Biochemist: The target is a putative toxin-antitoxin system toxin component of the PIN family: MKVVLDTNVFISGLLMPKSVPGRIVQAWKNSQYTLVMSEALLNEIERVLNYPKIQRRLHWESERVKQYVSLLRFYSELVSIEETLISIPRELLRDEKDYPILATYISGQANWLVSGDEHFQDTRRQYSICTPSEFLKEIGI

The starting minibinder is: NSDDDLEYFQFSVKDKDGNDGFMALDVENGRITAYAPIGEADEEDIYEKAFKNLKKQGRPDLVEQLKKIFPEEYEEIKKYLQ

Predicted structure:
């Protein structure tokens, strides 16, 4: 089973390890699904992880962020999204930050895109999009 | 499993400058057990969004808990939560 996580879901899972999104990230660490990723999503995760308030909460420094992003790249199914980004209609999504996420889902042929209900909601009929709570129930954790 | 009442809330906002904000809340057995404000948006806008959405969802119990977490922020925005 191949899964794309919204970057906010992934970051929330790191910040709150015992939470719903934290259990989703832990399930990935336990090899219960394949995380599909792209350089665009990795870059966004790295950018957010370098916010001073995020580093203080994680007790991480910038070298640790680089190491973590390298682990993500190595243990994820990495896909190229440049052609897919061009093919997505320009006004399909309300938030420009959602385009790389959707493109990663399409390019990776993922089974699920996990995101909050405020994102992608107009496109749920076209794509297999679920909330973190719905996904956690889907994988039986 | 029947002892685990898991709820998860997330709320996105853009502030006046177009900066993105995000709040994630984890709730277990009716209690907030974790929260994470994320992003570049003004934190007051992130908190206001969380309070408004919890009120809209009929969760005054969670609103009261969130007030204890962010008491000063609540006092600044409470007039807009009517």
């Amino acid at each position: 089973m191949k899964v794309v996580l919204d970057t906010n879901v992934f970051i929330s899972g790191l910040l709150m390890p015992k939470s719903v999104p934290g259990r989703i990230v832990q399930a990935w660490k336990n090899s219960q699904y394949t995380l599909v990723m792209s350089e665009a999503l990795l870059n966004e995760i790295e950018r957010v992880l370098n916010y001073p308030k995020i580093q203080r909460r994680l007790h991480w420094e910038s070298e640790r962020v680089k190491q973590y992003v390298s682990l993500l790249r190595f243990y994820s199914e990495l896909v190229s999204i440049e052609e897919t980004l061009i093919s997505i209609p320009r006004e399909l999504l309300r938030d420009e930050k959602d385009y790389p996420i959707l493109a990663t889902y399409i390019s990776g042929q993922a089974n699920w895109l996990v995101s909050g209900d405020e994102h992608f909601q107009d496109t749920r009929r076209q794509y297999s999009i679920c909330t973190p709570s719905e996904f956690l129930k889907e994988i039986g954790i | 499993n029947s002892d685990d009442d898991l709820e998860y809330f997330q709320f996105s906002v853009k502030d006046k400058d177009g900066n993105d904000g995000f709040m994630a809340l984890d709730v277990e057995n009716g209690r907030i057990t974790a929260y994470a404000p994320i992003g570049e948006a003004d934190e007051e806008d992130i908190y206001e969004k969380a309070f408004k959405n919890l009120k809209k969802q009929g969760r005054p119990d969670l609103v009261e808990q969130l007030k204890k977490i962010f008491p000063e922020e609540y006092e600044e925005i409470k007039k807009y939560l009517q």

Structural biologist: All the structures and binding outcomes here are computed predictions rather than measurements.

Biochemist: Will the target be bound less tightly after D26E and K49E?

Structural biologist: Binder Asp26, on strand 2, rests against target Ser19 and hydrogen-bonds to the Val20 backbone, while binder Lys49, on helix 1, has no regular partner. Yes, predicted binding is far less tight. No reliable bound arrangement emerges, and this round cannot separate the two changes.

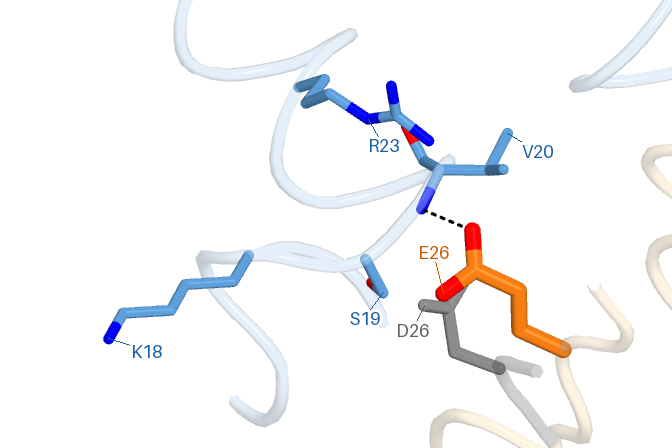
D26E is shown near target Lys18, Ser19, Val20 and Arg23, with the old side chain gray, the new one orange and target residues blue. These views use one predicted model apiece and draw its polar contacts as dashes; some don't hold up in repeat predictions, and the text doesn't count them.

Biochemist: What happens to binding with D26E alone?

Structural biologist: This alters only the binder residue facing target Ser19 and Val20. Predicted binding again decreases sharply, with no dependable placement on the target. Glutamate keeps the charge, so its extra methylene probably spoils the fit.

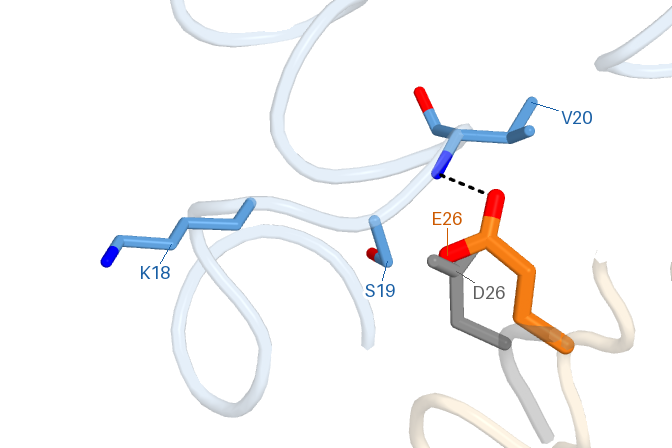
D26E is shown beside target Lys18, Ser19 and Val20.

Biochemist: How do I38E and E40R affect affinity?

Structural biologist: Binder Ile38, on strand 3, sits against target Ile11 and Leu15. Binder Glu40, in the following loop, forms a salt bridge with target Arg47 and leans on Tyr51. Computed affinity drops steeply, and the complex becomes uncertain. Either a charge on that hydrophobic patch or an arginine facing another arginine could be responsible.

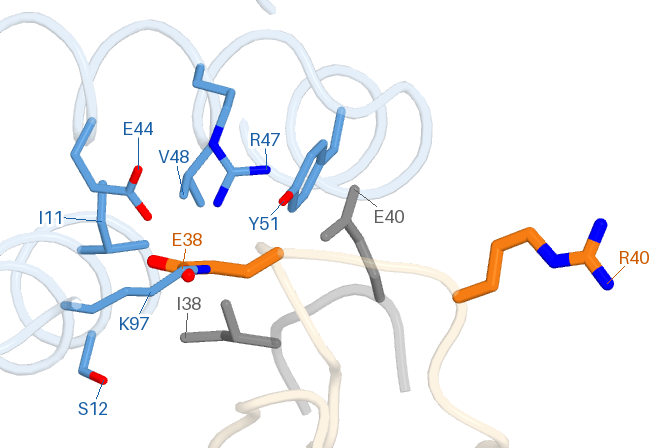
I38E and E40R are shown with target residues including Ile11, Arg47 and Tyr51.

Biochemist: Is the target held less tightly after A36S?

Structural biologist: Binder Ala36, on strand 3, nestles against target Leu15 and Met16. Yes, much less tightly in the prediction, which finds no convincing way to seat the binder. A short hydroxyl side chain may lose water beside these greasy residues without reaching a polar partner.

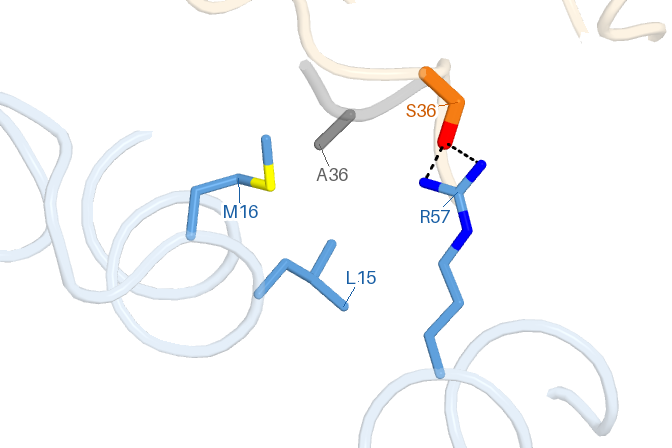
A36S is shown near target Leu15, Met16 and Arg57.

Biochemist: Suppose I introduce I38S. What happens to binding?

Structural biologist: That replaces the binder isoleucine covering target Ile11 and Leu15, this time on its own. Modelled binding decreases greatly. The bound position is unclear, but serine is probably too small and polar to cover that patch.

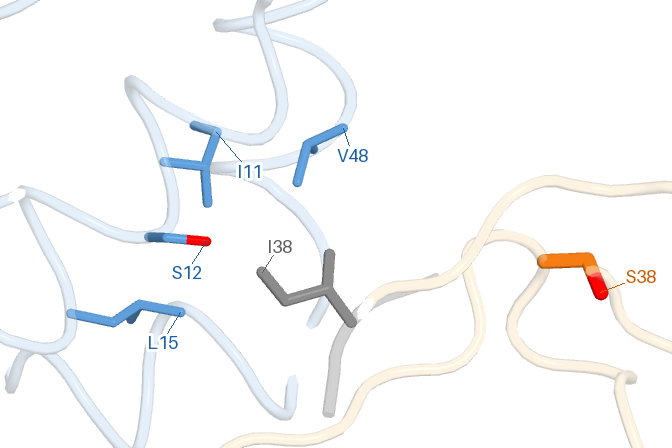
I38S is shown among target Ile11, Ser12, Leu15 and Val48.

Biochemist: What is the effect of D26N on affinity?

Structural biologist: This returns to the binder aspartate touching target Ser19 and the Val20 backbone. Predicted affinity increases greatly, and this becomes the template. Asparagine keeps both contacts. Elsewhere, binder Glu40 gains a hydrogen bond to target Tyr51, and binder Ala36 eases off target Leu15 and Met16. Asparagine has aspartate's reach without its charge, so it may be cheaper to bury, and it can donate hydrogen bonds as well as accept them.

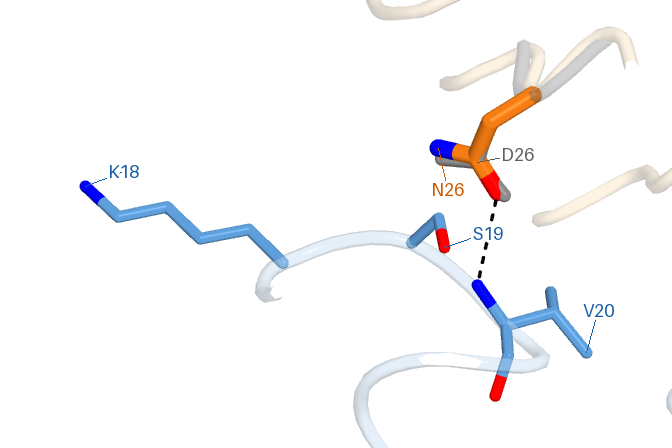
D26N is shown beside target Lys18, Ser19 and Val20.

Biochemist: Will Q10E with F22Y loosen binding?

Structural biologist: Binder Gln10, on strand 1, touches target Gly116 and hydrogen-bonds to Asp117, while binder Phe22, on strand 2, lies against target Asn8. No, the pair is predicted to bind more tightly, and both changes join the template. Glu10 lies against target Asn8 and hydrogen-bonds to it. Tyr22 keeps the ring contact and adds hydrogen bonds to the target's Asn8 backbone and Ser12. The binder's own Ser12 trades a bond to target Asp117 for a backbone hydrogen bond with Glu118. The richer polar network probably helps, though neither change can be credited alone.

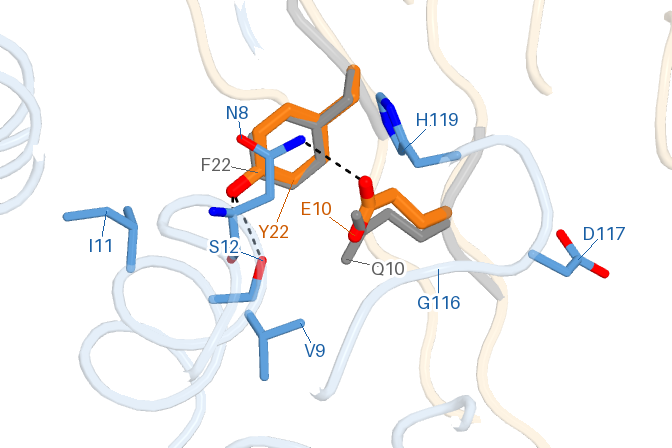
Q10E and F22Y are shown with target residues including Asn8, Ser12, Gly116 and Asp117.

Biochemist: If I make E40D, what happens to binding?

Structural biologist: Binder Glu40 pairs with target Arg47 and rests on Tyr51. Predicted binding stays about level, so the template is unchanged. Aspartate keeps both contacts and adds a hydrogen bond to that tyrosine, suggesting the loop accommodates either acid.

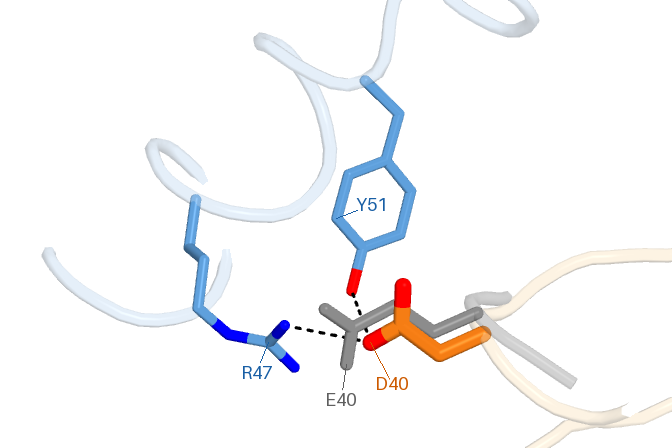
E40D is shown beside target Arg47 and Tyr51.

Biochemist: Evaluate the effect of G39K and E40Q on affinity.

Structural biologist: In that same binder loop, Gly39 only grazes target Tyr51, and Glu40 supplies the salt bridge to target Arg47. Expected affinity falls a long way, with no trustworthy complex to inspect. Losing the acid, losing glycine's flexibility or bringing lysine near a positive site could each contribute.

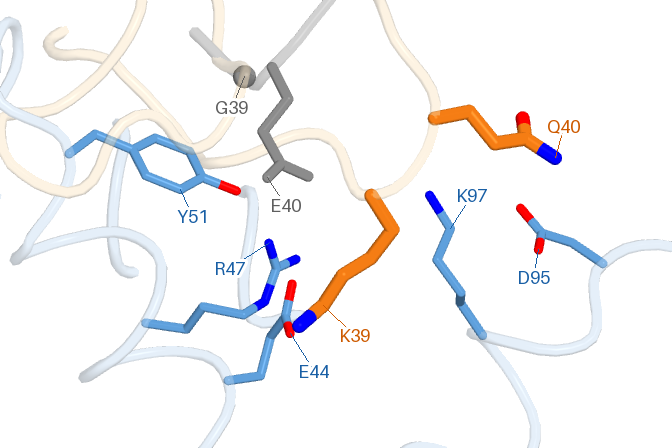
G39K and E40Q are shown with target residues including Arg47, Tyr51 and Lys97.

Biochemist: Will the target be bound less tightly after N26H?

Structural biologist: Binder Asn26 meets target Ser19 and hydrogen-bonds to the Val20 backbone. Yes, far less tightly by prediction, and the binder's placement is unresolved. Since both histidine and glutamate fare badly here, the site seems to need a compact side chain.

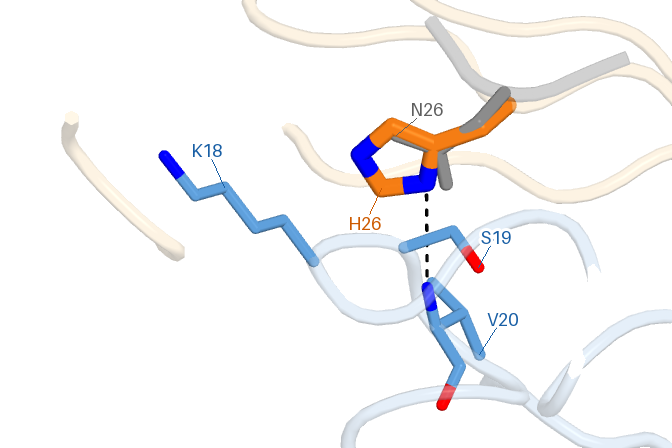
N26H is shown beside target Lys18, Ser19 and Val20.

Biochemist: What does N53D do to binding?

Structural biologist: Binder Asn53, on helix 1, just brushes target Glu118. Computed binding decreases sharply. The aspartate finds no lasting partner, binder Glu10 lets go of target Asn8, and binder Tyr8 loses a hydrogen bond to target Ser12, although binder Ala36 regains target Leu15. Repulsion from the target's Glu118 may shift the binder enough to disturb those distant contacts.

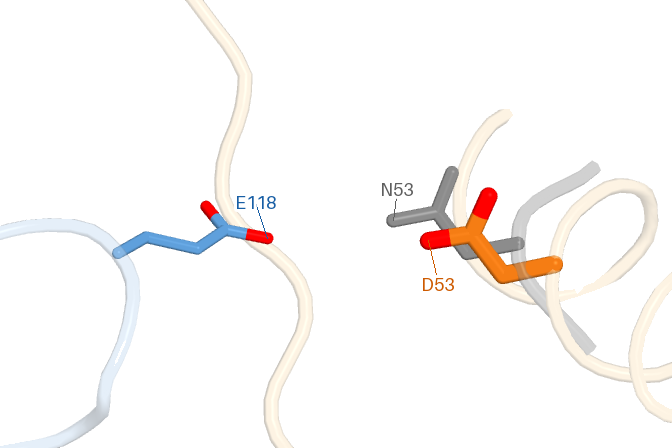
N53D is shown near target Glu118.

Biochemist: How does affinity respond to A36E with E40D?

Structural biologist: Binder Ala36 now only skims target Leu15, Met16 and Arg57, while binder Glu40 holds target Arg47 and Tyr51. There is no discernible effect on predicted affinity, and the template stays. Glu36 lies on target Leu15 and forms a salt bridge with Arg57, and Asp40 behaves as before. Binder Glu10 and Lys49 pick up target His119 and Glu118 respectively, but binder Tyr35 loses its backbone hydrogen bond to target Arg57. Gains and losses may cancel. Unlike serine, glutamate may be long enough to carry its polar end past the hydrophobic patch.

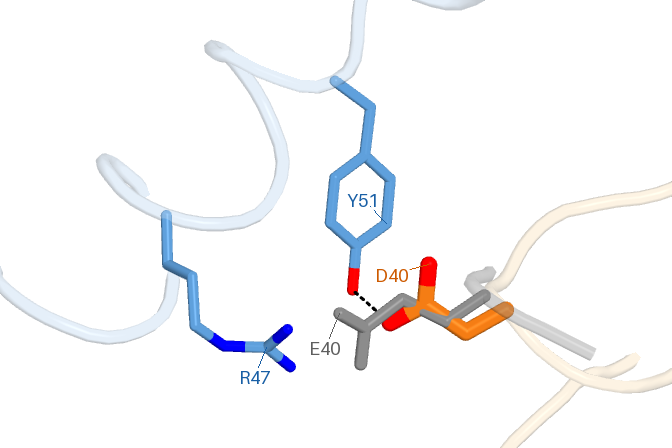
E40D is shown with target Arg47 and Tyr51.

Biochemist: Does I38H weaken the hold on the target?

Structural biologist: Binder Ile38 is tucked against target Ile11, Leu15 and Ile54. Yes, the modelled hold is much weaker. Histidine keeps the first two contacts and hydrogen-bonds to target Ser12, and binder Ala36 gains target Leu15. However, binder Tyr22 loses its hydrogen bonds to target Asn8 and Ser12. The polar ring probably fits the patch less well and may compete with the tyrosine.

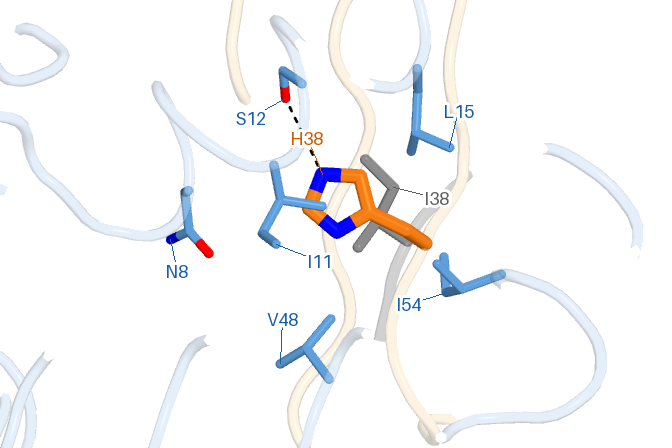
I38H is shown among target residues including Ile11, Ser12, Leu15 and Ile54.

Biochemist: Say I introduce P37I. What happens to binding?

Structural biologist: Binder Pro37, on strand 3, makes no consistent contact with the target. Predicted binding increases, and the change enters the template. Isoleucine itself hardly reaches target Lys53, but binder Ala36 settles on target Leu15, binder Glu10 hydrogen-bonds to target His119, and binder Lys49 forms a salt bridge with target Glu118. The benefit is probably indirect, since isoleucine suits a strand better than proline does.

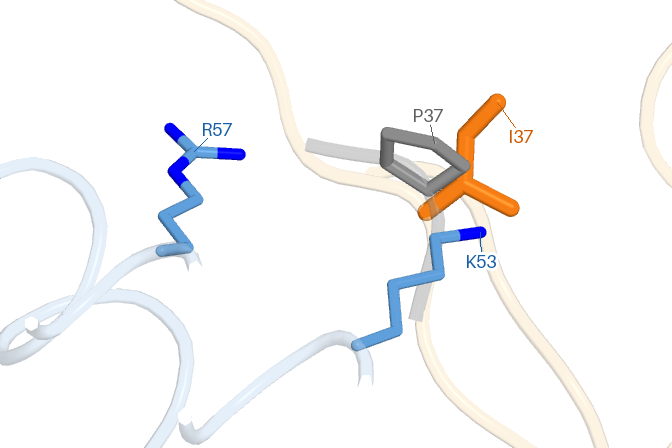
P37I is shown near target Lys53 and Arg57.

Biochemist: What effect does Y35V have on affinity?

Structural biologist: Binder Tyr35, also on strand 3, hydrogen-bonds through its backbone to target Arg57. Computed affinity is essentially unchanged, so the template keeps tyrosine. Valine makes the same bond, which presumably has no need of the ring.

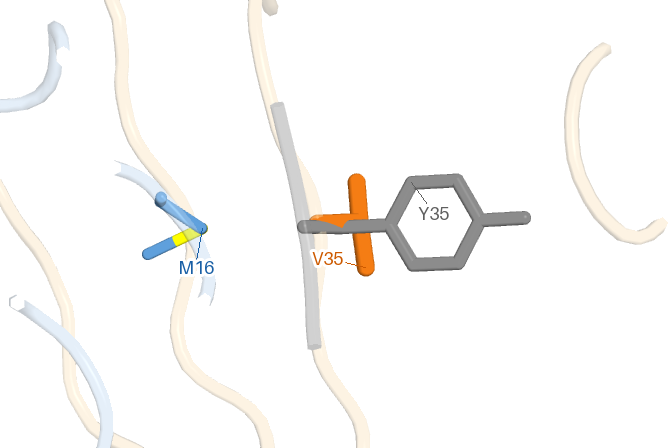
Y35V is shown near target Met16.

Biochemist: Will binding be less tight after E28G and A36Q?

Structural biologist: Binder Glu28, on strand 2, lightly touches target Lys18, and binder Ala36 rests on target Leu15. Yes, it is predicted to be far less tight. Gly28 has no stable contact, while Gln36 covers target Leu15 and Met16 and hydrogen-bonds to Arg57. Binder Tyr35 loses its bond to that arginine, binder Ile38 leaves target Ile11, and binder Glu10 loses target His119 and nears the like-charged target Asp6. Glycine may loosen the sheet, or glutamine may displace its neighbors, but neither change is isolated.

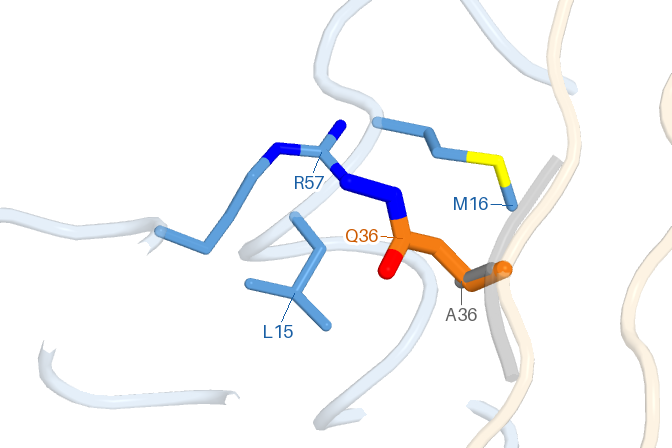
A36Q is shown beside target Leu15, Met16 and Arg57.

Biochemist: What happens to binding if I introduce Y8I?

Structural biologist: Binder Tyr8, on strand 1, lies against target Val20, Pro21 and Pro132 and hydrogen-bonds to target Ser12. Predicted binding decreases greatly, leaving no well-defined complex. Isoleucine has neither the broad ring nor the hydroxyl, so hydrophobicity alone seems insufficient.

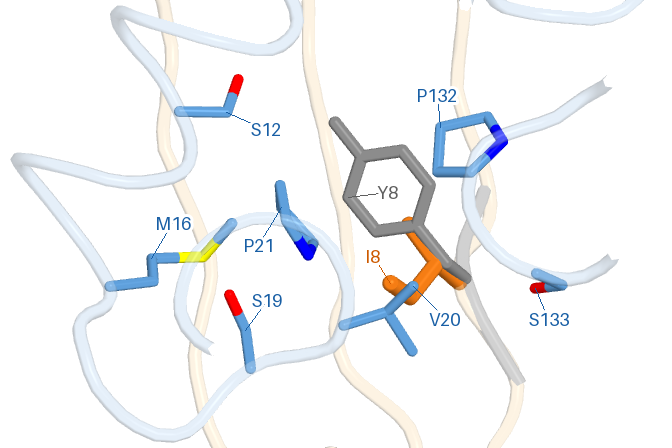
Y8I is shown among target residues including Ser12, Val20, Pro21 and Pro132.

Biochemist: Evaluate the effect of L6V on affinity.

Structural biologist: Binder Leu6, on strand 1, leans on target Arg23. Modelled affinity shows no clear difference, and the template stands. Valine contacts target Val20 instead, so one small packing interaction apparently substitutes for another.

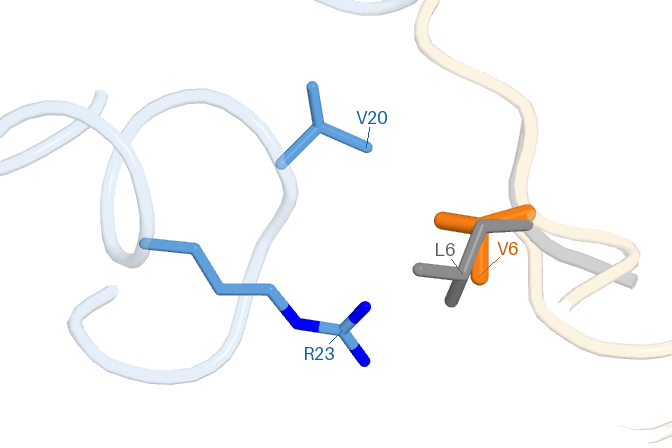
L6V is shown near target Val20 and Arg23.

Biochemist: Which design comes out best overall?

Structural biologist: The template carrying Q10E, F22Y, D26N and P37I, which is predicted to bind far better than the starting design, with a confidently modelled interface. Its sequence is: NSDDDLEYFEFSVKDKDGNDGYMALNVENGRITAYAIIGEADEEDIYEKAFKNLKKQGRPDLVEQLKKIFPEEYEEIKKYLQ

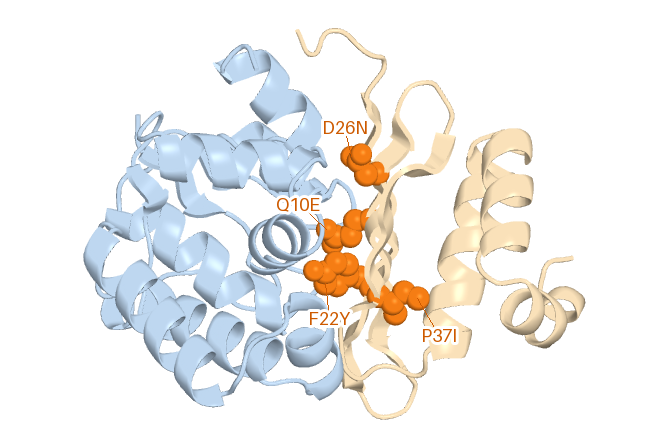
The whole final complex is shown with the target pale blue, the binder pale orange and the side chains that differ from the start as orange spheres.

Biochemist: So what does this target want from a binder?

Structural biologist: The predictions favor a branched hydrophobic side chain at binder position 38, covering target Ile11, Leu15 and Ile54, and tyrosine at position 8, against target Val20, Pro21 and Pro132. At binder position 26 they favor compact, neutral asparagine beside the target's Val20 backbone. Binder Glu10 and Tyr22 are favored as a pair, hydrogen-bonding around target Asn8. Either acid serves at position 40, opposite target Arg47, and isoleucine is preferred to proline at position 37. Binder positions 6 and 35 both tolerate valine.

They argue against larger side chains at binder position 26, polar ones at 38, isoleucine at 8, serine at 36, and aspartate at 53, near target Glu118. Removing the acid at 40 and putting glycine at 28 or glutamine at 36 also look risky, though each appears only alongside another change. Added contacts are no guarantee of better predicted binding, especially when they disturb those already in place.